Substitutions in a minibinder against a DUF952 domain-containing protein

The starting design is a 70-residue minibinder that rests three helices against a DUF952 domain-containing protein from Pseudomonadota. None of these binders has been made or assayed, and all structures and outcomes are computed.

Target sequence: MTDETAYKILTAPQFAALQAGRFEGAPVDVADGYIHLSTAAQLDETLAKHFAGQDGLVIAAVPLAPLGEALRWEVSRGGALFPHFYGRLEMRHVSASTALSRDAQGRALLP

Starting design: GLSYREYRRILRENFTREERRALMFRALRRAGYREQGEAWYLAFVRAFRRILLREYRRKLRNGRAYSIFR

In silico complex, binder last:
Amino acid sequence: MTDETAYKILTAPQFAALQAGRFEGAPVDVADGYIHLSTAAQLDETLAKHFAGQDGLVIAAVPLAPLGEALRWEVSRGGALFPHFYGRLEMRHVSASTALSRDAQGRALLP
Amino acid sequence: GLSYREYRRILRENFTREERRALMFRALRRAGYREQGEAWYLAFVRAFRRILLREYRRKLRNGRAYSIFR
């Protein structure tokens, strides 16, 4: 058993598409053919490197166990393993979501 | 049109990472670079799928792709 949770960073339009059942991935997900997720430990780096200066972001919590065989841990930037979801992300996969906010140290608050 | 599974197969089996990223940027250029609501998002997805199919058909004609259809 694992109760590890990863996180999807979504723009407001992407989250709207997710809520409507029309989300097929962020542009990079669509191009790469899988959904990019971040662990809690990876989230702040991902935000800094790929989402700097963007407002209106939503953080969606995605428990990993239900993803089953569609979850793959693959090497990405910096040599670290990142969770990749080889399926269509839907609201049923999301355990919680919140608008991005940060603590006093600038770290993203998890939903 | 192509299903989600079908276009993922086309991408995985027939396009390098570099080619896939080039398709993404072409689709972003057609949809516009400023994300403005769900309509923009859907326009990006449609542009990406259309560009992908055009490039896939070109690759098939040139013997540089595998058909996923029988």

On the binder's first helix, Y4 and R8 hydrogen-bond to the target backbone at G87 and G33. On the second, M24 covers target P27, V28 and A31, while R21 pairs with target D32. Loop residue E35 reaches target T11. The third helix lays E38, Y41 and L42 along the target between Q14 and G25, sets F44 and F48 around target V30, and pairs R49 with target E24. Each mutant is compared with the reference, the best design so far.

1. Mutant R8H is predicted to behave much like the reference. Histidine keeps arginine's packing and backbone hydrogen bond at target G33, suggesting that this contact does not require a long, charged side chain. R8 stays.

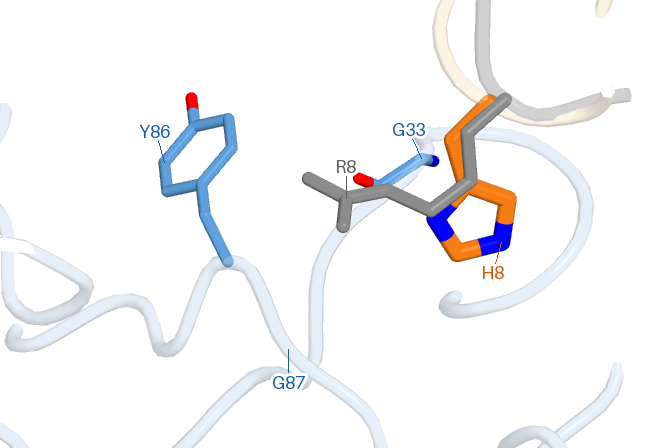
R8H beside target G33, Y86 and G87, with the old side chain gray, the new one orange and target residues blue. In every panel, a dashed line is a polar contact in that particular model; a bond that most other predictions lack is treated as absent in the text.

2. Y41I is expected to leave the binder about as able to bind. Tyrosine touches target Q14, A17, F23 and G25 and hydrogen-bonds to the backbone of E24 and G25, whereas isoleucine meets only target P13 and Q14. Binder W40 replaces L28 against target P27, but the contacts do not explain why losing so much costs so little. Y41 stays.

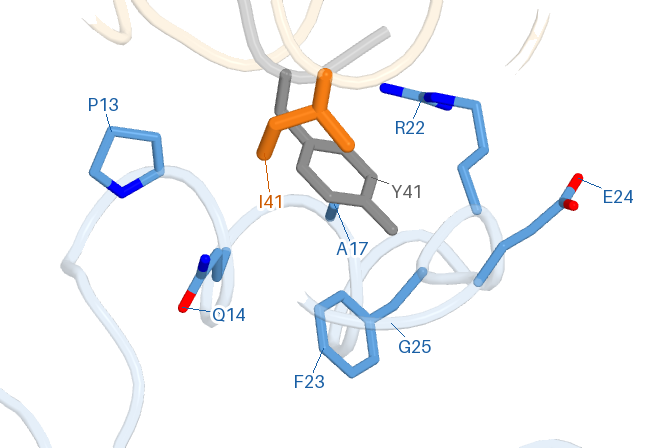
Y41I with target P13, Q14, A17, F23, E24 and G25.

3. For predicted binding, R20M with E38L is inconsequential. Methionine still rests on target A31 but cannot donate arginine's hydrogen bond. Leucine keeps contact with target A16 and A17 while giving up the salt bridge to target R22. Both polar links appear dispensable here, and the reference is unchanged.

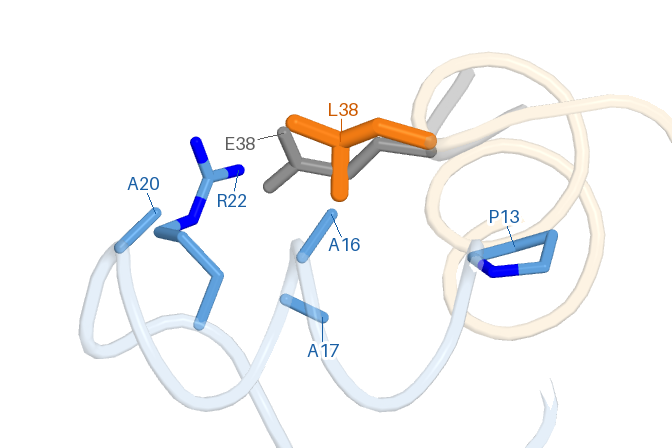
E38L with target A16, A17 and R22.

4. After R8F and F48N, modelled binding is worse than that of the reference. F8 lies against target V30 and G33 without the former hydrogen bond. F48 covers target V30 and A31, but the small, polar asparagine only grazes V30. Uncovering this nonpolar patch is a plausible cost, although the two effects cannot be separated. Neither substitution is kept.

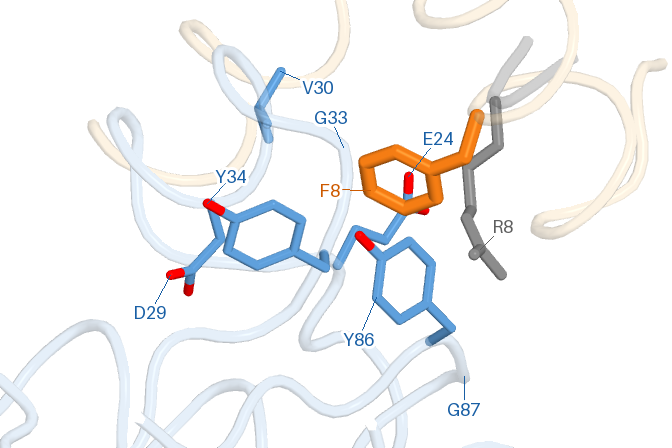
R8F with target V30, G33, Y86 and G87.

5. Against the reference, the mutant carrying R20W and F44Y loses heavily on predicted affinity. In the reference, R20 meets target A31, and F44 lies on target P27 and V30. The mutant cannot be placed reliably, so no new contacts explain the loss. A bulky indole or an added hydroxyl might fit poorly against this nonpolar helix. Both are discarded.

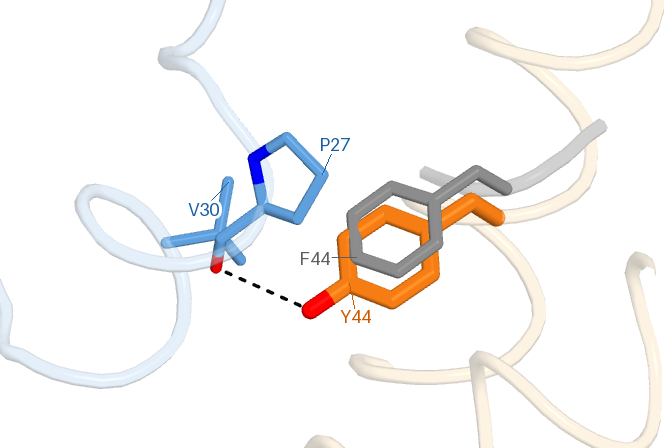
F44Y with target P27 and V30.

6. Next is L42F, whose computed binding is far stronger than that of the reference. On the third helix, leucine touches only target R22, while phenylalanine also reaches target A17. The broad ring probably fills the space between the alanine methyl and the arginine side chain better. Among other shifts, binder E38 moves from target A17 to P13, and binder W40 replaces L28 on target P27. This mutant becomes the reference.

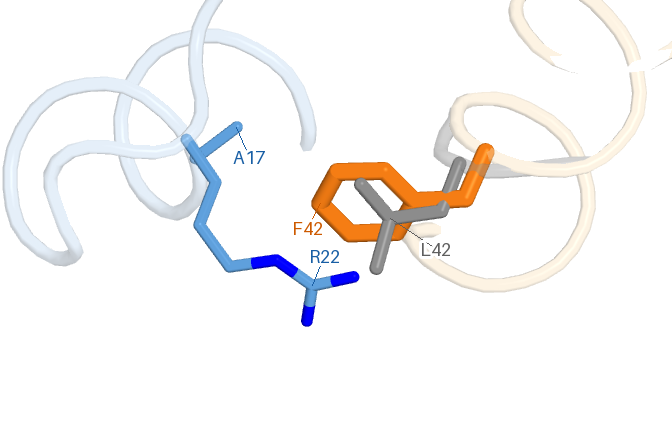
L42F with target A17 and R22.

7. With Y4W and R12V, the binder is predicted to behave as an equivalent of the reference. Tryptophan stays against target G87 and R88 but loses the hydrogen bond to G87 and the contact with target E24. R12 now leans on target Y86, whereas valine merely brushes target D32 and G33. These first-helix sites seem to allow some variation, but neither substitution is adopted.

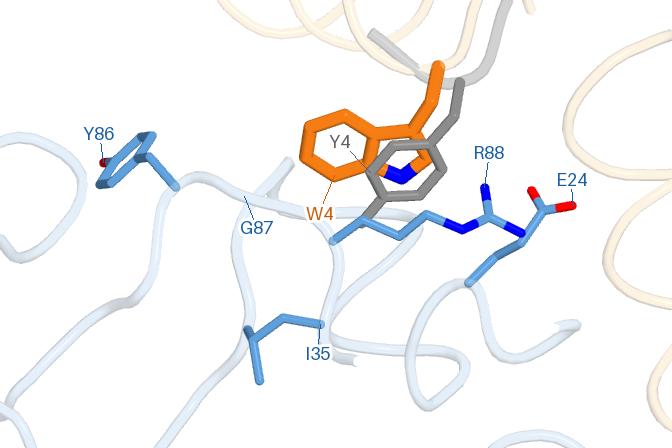
Y4W with target E24, G87 and R88.

8. M24L is expected to leave the ability to bind essentially unchanged. Leucine holds target P27 and A31 but misses V28, so a shorter hydrophobic side chain apparently suffices at this point on the second helix. M24 stays.

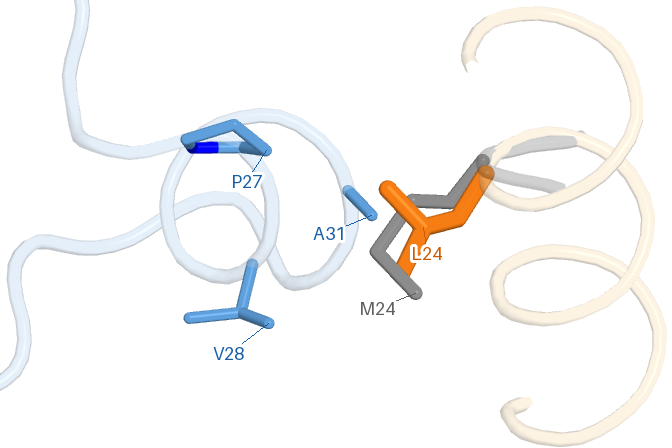
M24L with target P27, V28 and A31.

9. For binding to the target, R49D is predicted to be harmful. Arginine forms a salt bridge with target E24, despite lying near the positive target R88. Aspartate puts a negative charge beside E24 instead, probably turning attraction into repulsion. R49 stays.

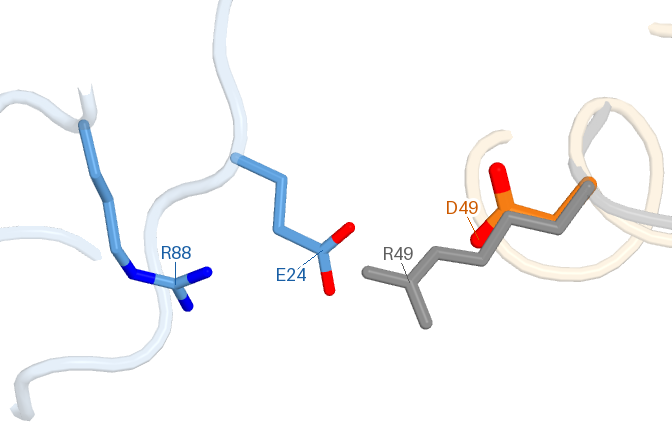
R49D with target E24 and R88.

10. Binding after E35T is computed to be worse than that of the reference. From the binder's loop, glutamate hydrogen-bonds to target T11 and Q14 and lies against T11 and P13. Threonine makes no lasting contact, presumably because it is too short to span the gap. E35 stays.

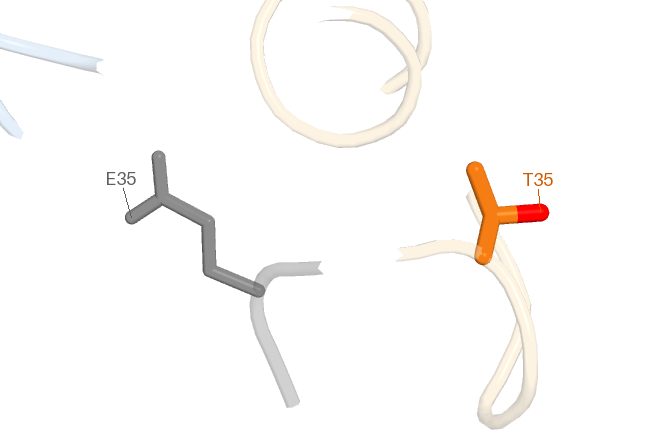
E35T, with the previous binder superimposed on the new pose.

11. Against the reference, F42Q loses by a wide margin on predicted affinity. Glutamine hardly engages target A17 and R22, and binder E38 and W40 lose the contacts they gained with F42. The salt bridge from E38 to target R22 returns without rescuing the mutant. This supports the inference that the site favors a broad nonpolar face, and F42 stays.

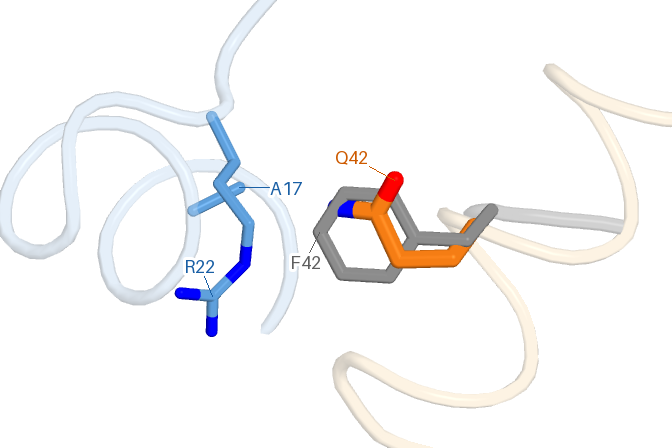
F42Q with target A17 and R22.

12. The next substitution is R12Y, and its modelled binding is weaker than that of the reference. Both side chains lean on target Y86, so the local contact does not explain the result. The cost may be indirect, since binder L11 leaves target A31 and binder V45 leaves target E24. R12 stays.

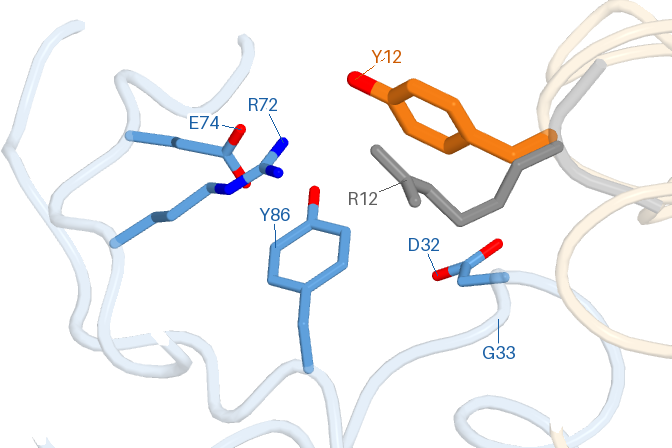
R12Y with target D32, G33, R72, E74 and Y86.

13. Mutant R20A is predicted to perform about as well as the reference. Even alanine reaches target A31, suggesting that arginine's length is unnecessary. Binder R17 gains a salt bridge to target D32, which may offset hydrogen bonds lost by binder Y4 and E35. R20 stays.

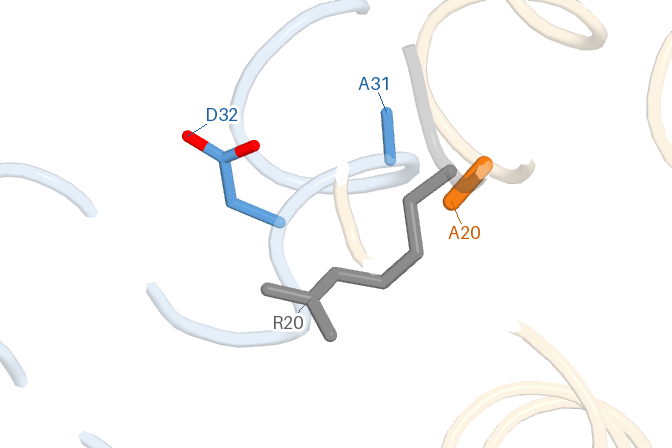
R20A with target A31 and D32.

14. Together, Y7R and V45L are expected to leave the binder better able to bind. Y7 has no stable partner, but arginine reaches from the first helix to form a salt bridge with target E24. Leucine, like the smaller valine, lies against that same glutamate from the third helix. Binder R8 also gains a hydrogen bond to the backbone of target Y86. Charge pairing and fuller packing may both help, though neither substitution is tested alone. Both enter the new reference.

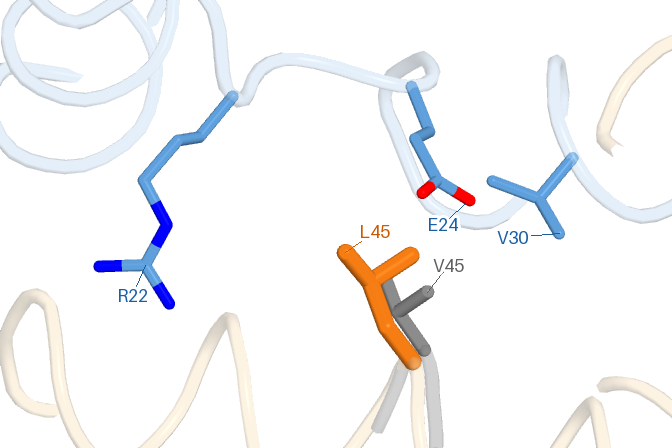
V45L with target R22, E24 and V30.

15. In this new background, M24L makes no appreciable difference to predicted binding. Leucine now matches methionine's contacts with target P27, V28 and A31. Some contacts elsewhere lapse, including the salt bridge from binder R21 to target D32, without evident cost. M24 again stays.

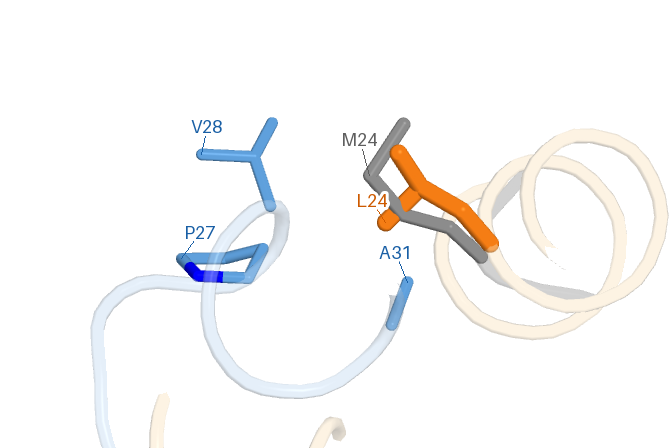
M24L beside target P27, V28 and A31.

16. After F42H and R49N, computed binding falls below that of the reference. The smaller, more polar histidine ring keeps target R22 but loses A17. Asparagine gives up the salt bridge to target E24 and finds no steady replacement. Either loss could be responsible, and both substitutions are discarded.

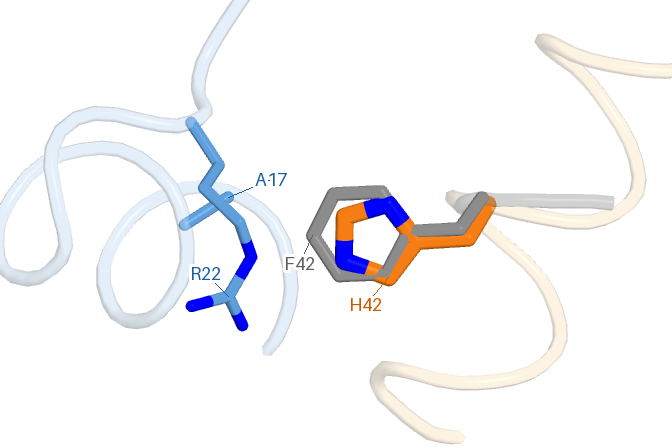
F42H with target A17 and R22.

17. Against the reference, R49H ties on predicted affinity. Histidine replaces the salt bridge to target E24 with a hydrogen bond. A polar partner may be enough here, perhaps because binder R7 now supplies a positive charge to the same glutamate. R49 stays.

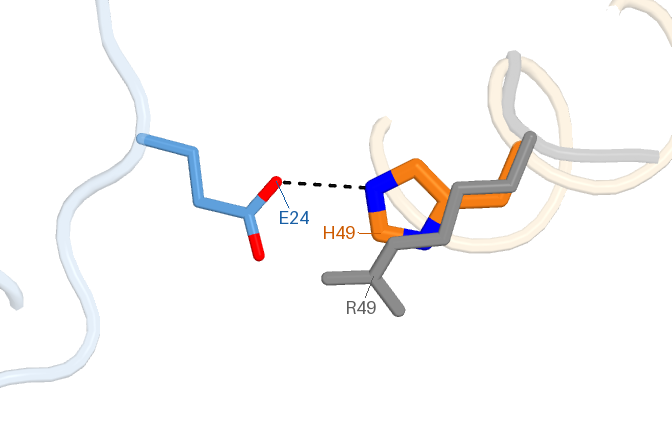
R49H with target E24.

The best design is mutant 14, which carries Y7R, L42F and V45L. Its interface is modelled with confidence, and it is predicted to bind far better than the starting design.

Final sequence: GLSYRERRRILRENFTREERRALMFRALRRAGYREQGEAWYFAFLRAFRRILLREYRRKLRNGRAYSIFR

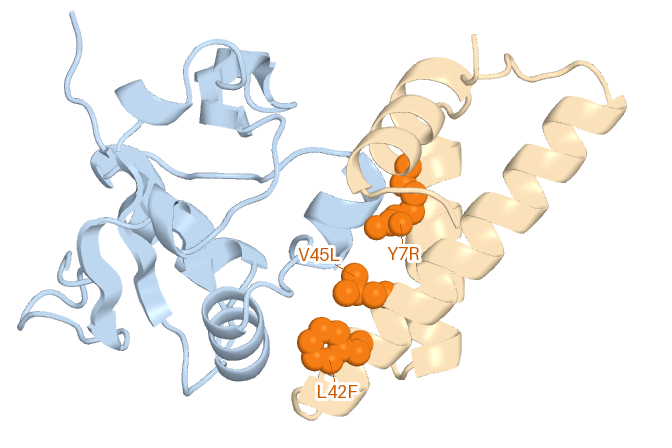
The final complex, with the target pale blue, the binder pale orange and side chains that differ from the start as orange spheres.

Against this target, the predictions most clearly favor a large, nonpolar aromatic ring at binder position 42, spanning target A17 and R22. They also favor surrounding target E24 with arginine at binder position 7 and leucine at 45, supported as a pair, plus arginine or histidine at 49. Binder position 35 does better with glutamate, which is long enough to hydrogen-bond to target T11 and Q14.

The target patch from P27 to A31 appears to prefer hydrophobic cover. Methionine or leucine serves at binder position 24, and phenylalanine is the safer choice at 44 and 48, although the evidence for those two comes from double mutants. Binder positions 4, 8, 20, 38 and 41 each tolerate at least one replacement, so a contact alone does not show that a residue is essential. The predictions argue against polar replacements at 42, a negative charge at 49, a short side chain at 35 and tyrosine at 12.